The target is the reductase component of 3-hydroxy-9,10-secoandrosta-1,3,5(10)-triene-9,17-dione monooxygenase.

Target sequence: MGNTIALADDAARRYLVRNSVSTTETERFVDPHHLRTVLAQWATGVVVVTTTRPDREPHGMTASSFTGVALTPPLVSVCLLSSGTTCREIRRNGVFAVNVLGHDHEQIGRRFAESDRAADRFALGDWDAATTGAPVLTDAVAWLDCLVTACHTAGDHTIVLGSVQDAATPRPAAPLIYHDRTFHEGTAR

Starting antibody Fv, numbered sequentially along each chain: VH: EVQLVQSGAEVKKPGSSVKVSCKASGGTFSEYTISWVRQAPGQGLEWMGAIFLPLDRPNYAQKFQGRVTITADESTSTAYMELSSLRSEDTAVYYCARQLRSPFALGYWGQGTLVTVSS VL: NFMLTQPHSVSESPGKTVTISCTRSSGGKLSKNVQWYQQRPGSAPTTVIYEANKRPSGVPDRFSGSIDSSSNSASLTISGLKTEDEADYYCQSHEAFSYVAIFGGGTKLTVL

The predicted pose of the binder on its target:
Amino acid sequence: MGNTIALADDAARRYLVRNSVSTTETERFVDPHHLRTVLAQWATGVVVVTTTRPDREPHGMTASSFTGVALTPPLVSVCLLSSGTTCREIRRNGVFAVNVLGHDHEQIGRRFAESDRAADRFALGDWDAATTGAPVLTDAVAWLDCLVTACHTAGDHTIVLGSVQDAATPRPAAPLIYHDRTFHEGTAR
Amino acid sequence: EVQLVQSGAEVKKPGSSVKVSCKASGGTFSEYTISWVRQAPGQGLEWMGAIFLPLDRPNYAQKFQGRVTITADESTSTAYMELSSLRSEDTAVYYCARQLRSPFALGYWGQGTLVTVSS
Amino acid sequence: NFMLTQPHSVSESPGKTVTISCTRSSGGKLSKNVQWYQQRPGSAPTTVIYEANKRPSGVPDRFSGSIDSSSNSASLTISGLKTEDEADYYCQSHEAFSYVAIFGGGTKLTVL
Repeated sequence: MGNTIALADDAARRYLVRNSVSTTETERFVDPHHLRTVLAQWATGVVVVTTTRPDREPHGMTASSFTGVALTPPLVSVCLLSSGTTCREIRRNGVFAVNVLGHDHEQIGRRFAESDRAADRFALGDWDAATTGAPVLTDAVAWLDCLVTACHTAGDHTIVLGSVQDAATPRPAAPLIYHDRTFHEGTAR
Repeated sequence: EVQLVQSGAEVKKPGSSVKVSCKASGGTFSEYTISWVRQAPGQGLEWMGAIFLPLDRPNYAQKFQGRVTITADESTSTAYMELSSLRSEDTAVYYCARQLRSPFALGYWGQGTLVTVSS
Repeated sequence: NFMLTQPHSVSESPGKTVTISCTRSSGGKLSKNVQWYQQRPGSAPTTVIYEANKRPSGVPDRFSGSIDSSSNSASLTISGLKTEDEADYYCQSHEAFSYVAIFGGGTKLTVL
């Protein structure tokens, strides 16, 4: 019997080698601050995940958790803080778009990460919509227009799966990169 | 090509309800928004509401909230608009229209359905 | 919601050019996603311009559209005017990211 890790709590616990499968000892987890430091070394692209409501109130947030999942069917995922407004609105609206930022979109990436300016976020950048109505950035490196197919709660985050209804690469540009908790320009070699 | 064919003209009494149908052919029904727009005699176009078919999700103009119900039946490729508590000022031609790829643009229009409300 | 103002009527001679305006009078910037519909008497509307300046298949290139940000308005221009262009013309816009369509009051075009 392998070790079992509980993901429902953020409380730190220590991992121990068990003498028997059923024996209970104090479990430990990696310290959350240390985990964040380690995860910061994983370089990612930067996306803005957007959604809209029938009553004209769009929402969006910056994320680094975007992943392609499958080509057939065409699936993508993003992990969002479950208590966040954008996550709740995506679940309510059933649609979202993923906007892949270019190196020149750092200001947009910062604006959509700021918790106190949600209502003014879309004043920065040129936005349109594809089939679902979710906002797409017209000069994104890429955008993906999605219907929500599933949401899976994992700890304090929700894994949102989406089926891609439409997608585009509006311009070639070096991507915006998030590494070591700072933004960088991606450079081809 | 996409075609929208609506149900025939109706004469209704005040206080009753009407349900207009809009049957789509020549394209994929369930991928788009169907809007309902009305036009009173001698007047302009007035948006009533729409349904986003992939999610079966209606959205209504505030003026009609509480009186209008928009639905769809994917198996028959038909959208419906029901307006209740009819009054004489509801006398109008009622149109359905399907979005273009952009959700903001109405690209394909039905022929219209005249609803007359009189005692 | 906001209002879109169009002239009640315009007239012009065959072969000439006419421009119909559509102005958002208050409450924010006019969206660049503006539509124009043509409606002949007794007929359903048809779309002649979408997304400010695009024409659906089958619409003649003498129909064109534009946005003027400084006057917060859109324009439909019909060149080489023909008698069959005599119709009512409606502009339509929306709030950003809203499906709520707002129509202008309509313009009756007379070709004399």

All structures and binding outcomes described here are computed rather than measured.

The first variant combines VH p.Leu55Phe, VH p.Arg101His and VL p.Ser98Lys. VH Leu55 rests on target Gly94 and Leu147, VH Arg101 forms a salt bridge with target Asp166, and VL Ser98 has no stable contact. The predicted effect on binding, judged against the starting design, is a large reduction. The complex cannot be modelled reliably, so the loss of the salt bridge is only a possible cause.

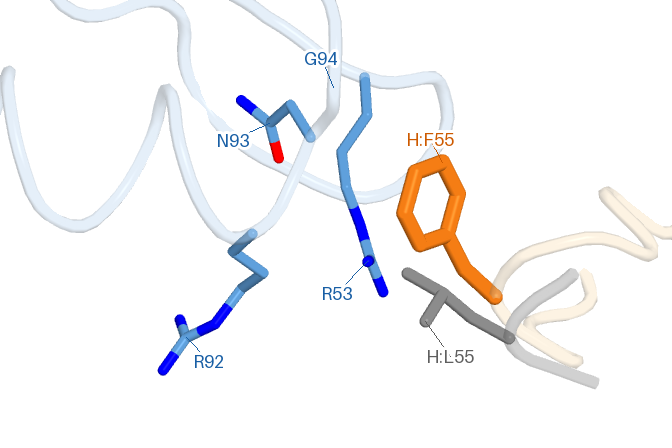
VH p.Leu55Phe near target Arg53, Asn93 and Gly94, with the previous binder overlaid on the new pose (old side chain gray, new one orange, target blue). In every panel, a dashed line is a polar contact in that particular model; the text counts only contacts that most of the models share.

The next variant carries VH p.Asn59Met, p.Arg101Val and p.Phe104Lys, replacing residues that contact target Pro54, Asp166 and Ala129, respectively. Engineered into the starting design, these mutations are predicted to loosen binding greatly. No dependable pose emerges, but giving up a charge pair and an aromatic contact together may be too costly.

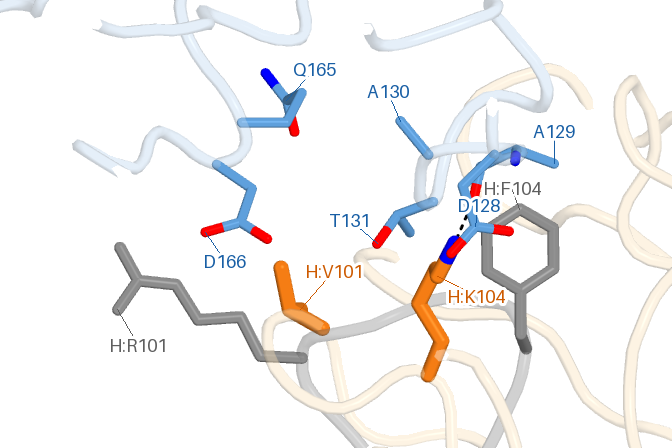
VH p.Arg101Val and p.Phe104Lys near target Ala129 and Asp166, with the previous binder overlaid on the new pose.

VH p.Gln99Asp changes a residue that grazes target Thr131, and VL p.Ala96Arg one with no lasting contact. With both on the binder, predicted binding is up versus the start. VL Arg96 hydrogen-bonds to the backbone of target Phe122, while VH Asp99 has no steady partner. VH Arg101 trades its salt bridge for a bond to the backbone of target Gln165. The new arginine's reach may contribute, though it is not tested alone, and both mutations are carried forward.

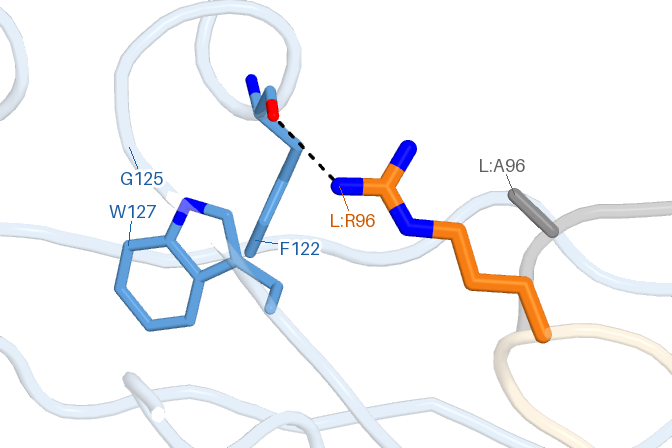
VL p.Ala96Arg beside target Phe122, Gly125 and Trp127.

VH p.Pro54Met and p.Arg101His come next. The proline lies against target Leu147, and the arginine hydrogen-bonds with target Thr131 and Gln165. Their computed effect on binding, judged against the best design so far, is a large reduction. The binder's placement is uncertain, leaving no contacts to explain the drop.

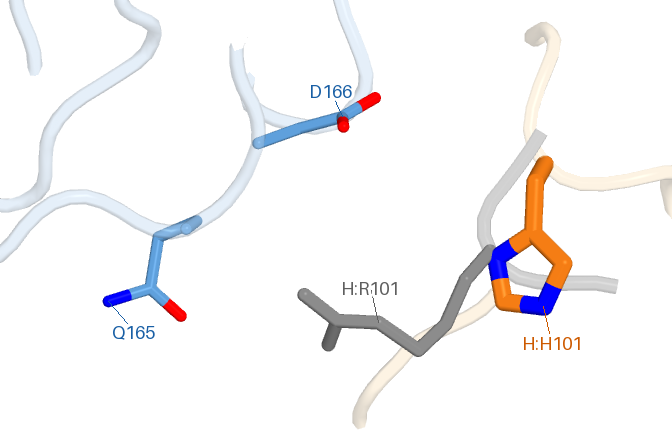
VH p.Arg101His beside target Gln165 and Asp166.

Another variant joins VH p.Pro54Leu, p.Arg57His and p.Phe104Leu. The proline and phenylalanine touch target Leu147 and Ala129, respectively, while the arginine bonds to the backbone of target Asn93, near the like-charged target Arg53. Built into the best design so far, the mutations sharply loosen predicted binding. There is no trustworthy pose, but any relief from charge repulsion seems to be outweighed.

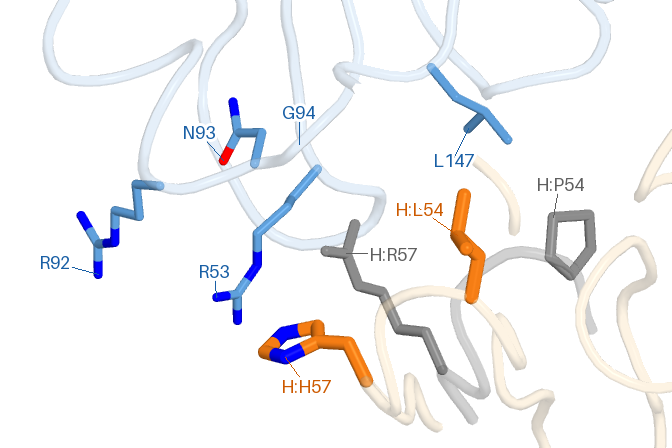
VH p.Arg57His and p.Pro54Leu near target Arg53, Asn93 and Leu147.

VH p.Pro103Arg is tried with VL p.Arg96Lys and p.Ala101Phe. The proline sits on target Ala130, the arginine bonds to target Phe122, and VL Ala101 has no regular partner. Modelled binding is far down versus the best design so far. VH Arg103 engages target Thr131 and Thr132, but VH Pro54 leaves target Leu147. VL Lys96 only brushes target Ala129, and VL Phe101 adds no contact. The bulkier residues may shift the binder.

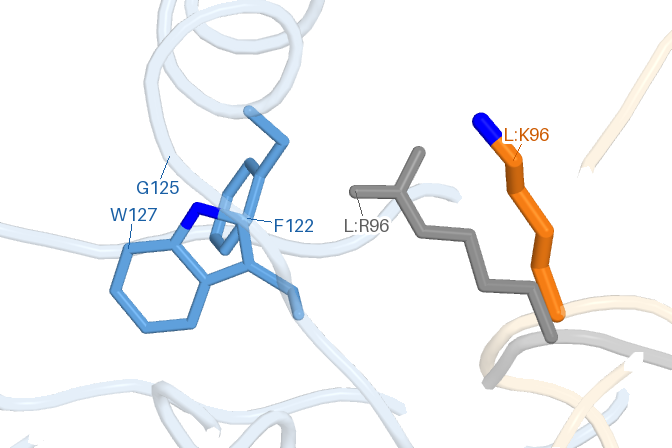
VL p.Arg96Lys beside target Phe122, Gly125 and Trp127.

The following variant has VH p.Thr33Val, VH p.Pro103Gly and VL p.Phe97Leu. The threonine makes no stable contact, the proline meets target Ala130, and the phenylalanine nestles among target Pro58, Phe122, Trp127 and Pro135. The predicted effect on binding, relative to the best design so far, is a large reduction. VL Leu97 keeps only target Trp127 and Pro135, VL Arg96 loses its bond, and both new VH residues skim target Thr131. Leucine may be too short to span this hydrophobic patch.

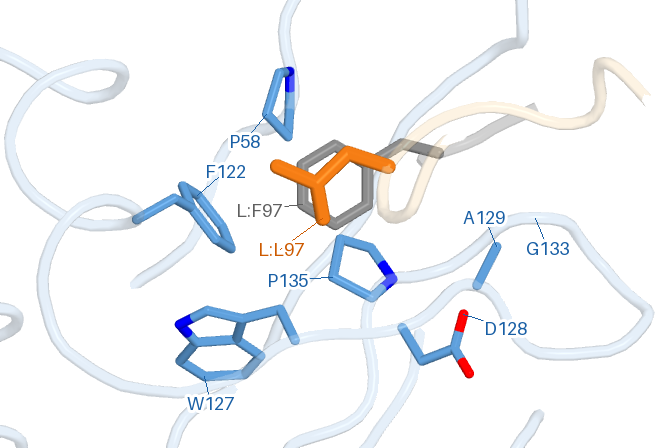
VL p.Phe97Leu among target Pro58, Phe122, Trp127 and Pro135.

VH p.Pro103Gly is now paired with VL p.Phe97Met, again altering the contacts with target Ala130 and the hydrophobic patch. Introduced into the best design so far, the pair is expected to roughly preserve binding, and it is not kept. VL Met97 reaches target Pro58 and Phe122, while VH Gly103 grazes target Thr131. New contacts, including a salt bridge from VL Arg96 to target Asp126, may offset the lost packing.

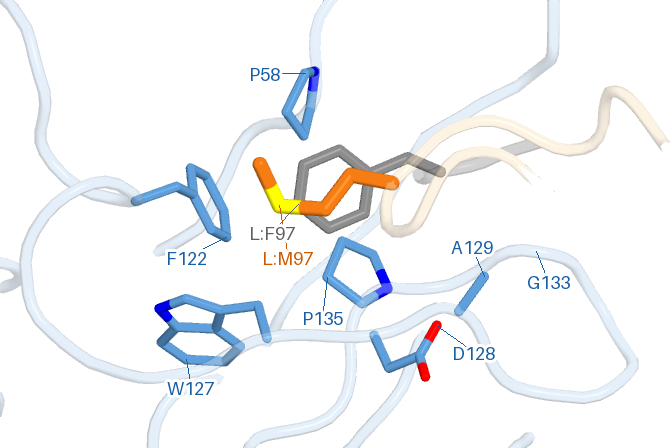
VL p.Phe97Met among target Pro58, Phe122, Trp127 and Pro135.

VH p.Phe52Leu replaces a ring that lies against target Thr132 and Leu147, and VL p.Lys32Arg a lysine that just reaches target Asp128. With these on the binder, predicted binding is far down versus the best design so far. The pose is too uncertain to show why, though leucine may cover less of the target than the broad aromatic ring.

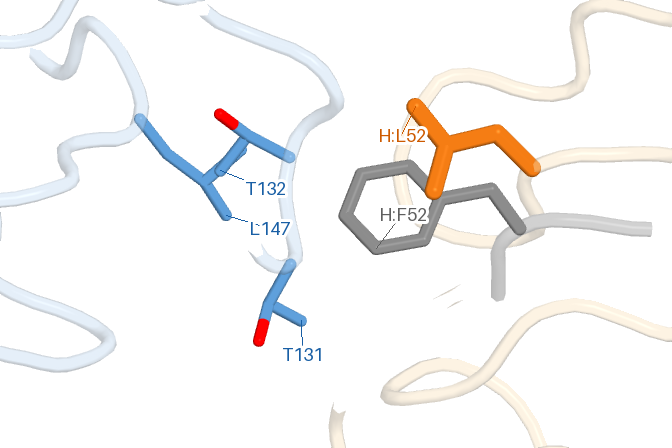
VH p.Phe52Leu beside target Thr131, Thr132 and Leu147.

The next variant repeats VH p.Pro103Gly and VL p.Phe97Met, at target Ala130 and the hydrophobic patch, and adds VH p.Asp99Gln, reverting a residue with no steady partner. The computed effect on binding, judged against the best design so far, is an improvement, and all three are kept. VL Met97 covers the whole patch, and the VH Gly103 backbone bonds to target Thr131. VH Phe104 gains target Ala130, and VL His94 bonds to target Asp128. Only the reversion separates this variant from the earlier glycine and methionine pair. Since VH Gln99 makes no stable contact, it probably helps indirectly, perhaps through loop shape.

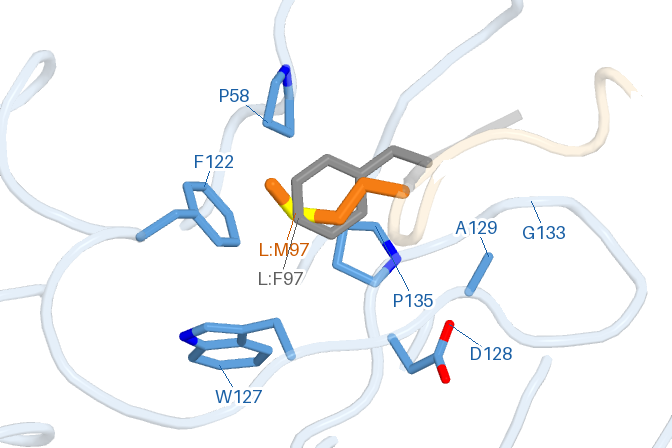
VL p.Phe97Met among target Pro58, Phe122, Trp127 and Pro135.

VL p.Lys32Arg and p.Arg96Lys follow. The backbone of VL Lys32 now bonds to target Asp128. VL Arg96 forms a salt bridge with target Asp126, lies along target Asp128 and bonds to the backbone of target Trp127 and Ala129. Engineered into the best design so far, the mutations loosen predicted binding. VL Lys96 retains only the salt bridge, and VL Arg32 hardly meets target Asp128. Both swaps conserve charge, so shape and hydrogen bonding probably matter here too.

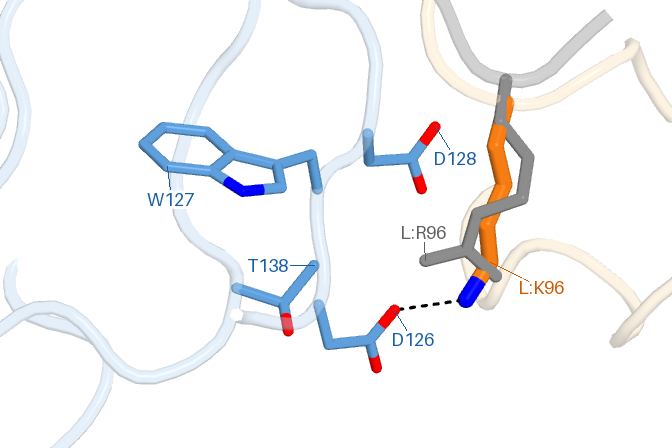
VL p.Arg96Lys beside target Asp126, Trp127 and Asp128.

VH p.Ser102His changes a serine resting on target Asp166, while VL p.Arg96Gly changes the arginine running along target Asp126 to Ala129. With this pair on the binder, modelled binding is far down versus the best design so far. VH His102 still touches target Asp166, but VL Gly96 keeps just the backbone bond to target Ala129. Losing the arginine side chain likely outweighs the hydrogen bonds gained by VH Arg101 and VL Tyr99.

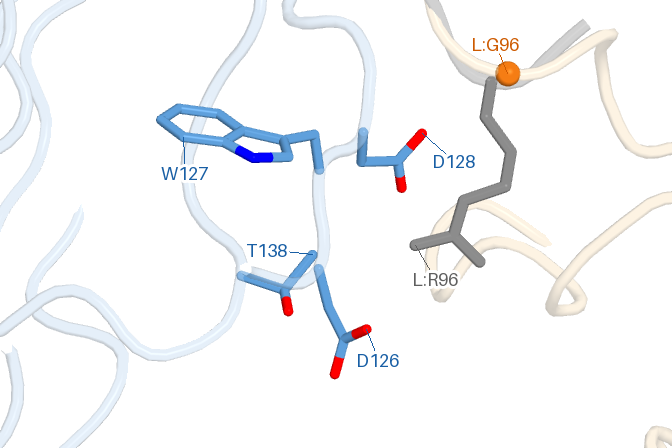
VL p.Arg96Gly beside target Asp126, Trp127 and Asp128.

Another variant pairs VH p.Phe52Leu with VH p.Gly103Arg. The phenylalanine contacts target Thr132 and Leu147, and the glycine backbone bonds to target Thr131. The predicted effect on binding, judged against the best design so far, is a large reduction. VH Arg103 keeps the backbone bond, but VH Leu52 loses target Leu147 and only skims target Thr132, and VL Tyr99 leaves target Gly133. The missing ring is a plausible cause, although arginine at VH 103 also accompanies a steep drop both times it is tried.

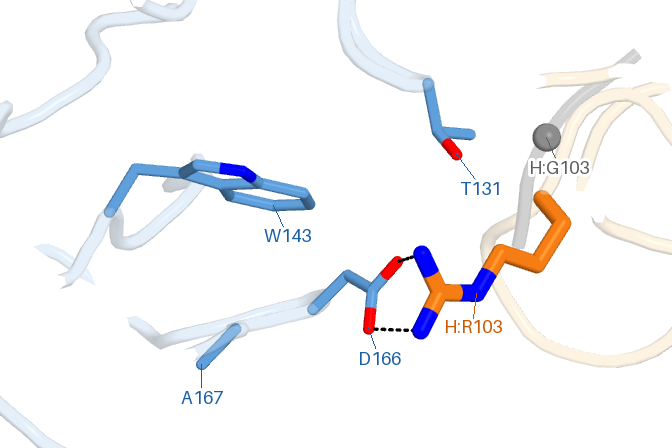
VH p.Gly103Arg near target Thr131, Trp143 and Asp166.

VH p.Ser102Arg comes with VL p.Lys32Thr. The serine sits against target Asp166, and the lysine's backbone bonds to target Asp128. Built into the best design so far, these mutations are predicted to tighten binding, and both are carried forward. VH Arg102 keeps the contact with target Asp166, adds a salt bridge to it and bonds to the backbone of target Gln165. VL Thr32 merely brushes target Asp128. The new charge pair seems the likelier source of the gain, though neither mutation is tested alone.

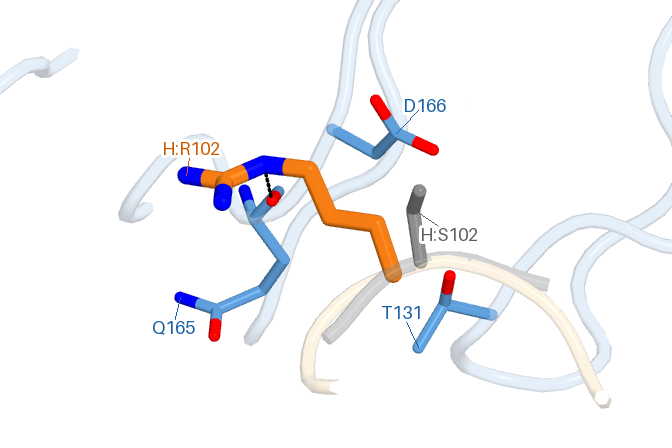
VH p.Ser102Arg beside target Thr131, Gln165 and Asp166.

VH p.Arg101Ser and p.Gly103Asp both lie by target Thr131, which the arginine grazes and the glycine backbone bonds to. With both on the binder, computed binding is down versus the best design so far. VH Ser101 has no lasting contact, and VH Asp103 loses the hydrogen bond. Elsewhere, VH Leu55, VH Arg57 and VL Tyr99 lose packing, suggesting that the altered loop shifts how the binder sits.

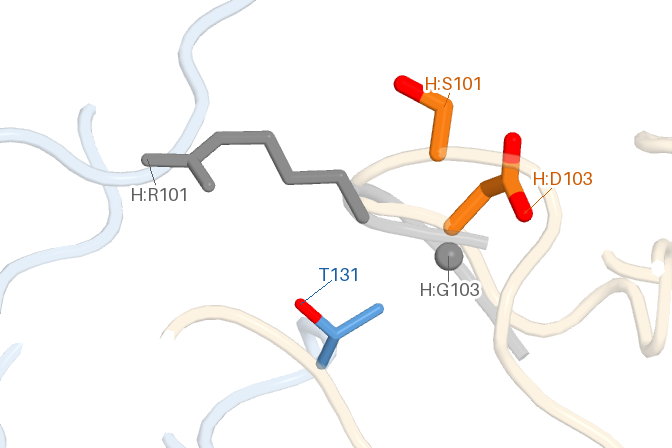
VH p.Gly103Asp and p.Arg101Ser beside target Thr131.

The best design overall differs from the start by VH p.Ser102Arg and p.Pro103Gly and by VL p.Lys32Thr, p.Ala96Arg and p.Phe97Met. It is predicted to bind far better than the start, with a confidently modelled interface.

Final sequence: VH: EVQLVQSGAEVKKPGSSVKVSCKASGGTFSEYTISWVRQAPGQGLEWMGAIFLPLDRPNYAQKFQGRVTITADESTSTAYMELSSLRSEDTAVYYCARQLRRGFALGYWGQGTLVTVSS VL: NFMLTQPHSVSESPGKTVTISCTRSSGGKLSTNVQWYQQRPGSAPTTVIYEANKRPSGVPDRFSGSIDSSSNSASLTISGLKTEDEADYYCQSHERMSYVAIFGGGTKLTVL

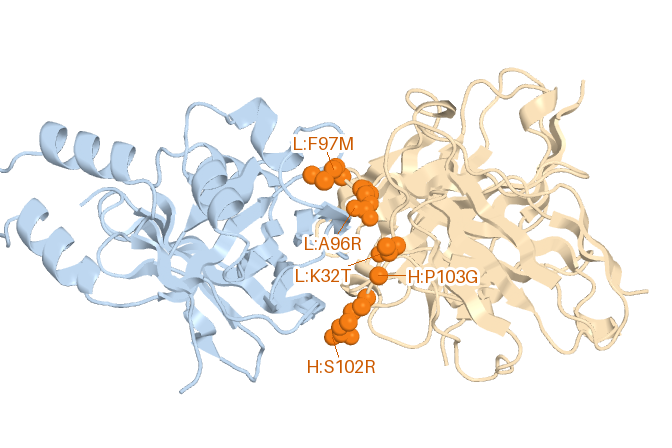
The final complex, with the target pale blue, the binder pale orange and the side chains that differ from the start as orange spheres.

Against this target, the predictions favor arginines at VL 96 and VH 102, which pair with target Asp126 and Asp166, respectively, and also bond to nearby backbone. They favor a long or aromatic hydrophobic side chain, methionine or phenylalanine, at VL 97 to span target Pro58, Phe122, Trp127 and Pro135. Glycine suits VH 103, beside target Thr131, when VH 99 is glutamine. VH Phe52, Pro54 and Leu55 are best left around target Leu147, as are VH Arg57 at target Asn93 and VH Phe104 on target Ala129 and Ala130. The changes to avoid, though each is seen only alongside other mutations, are leucine at VH 52 or VL 97, lysine or glycine at VL 96, arginine at VL 32, a charged residue at VH 103, and replacement of VH Arg101.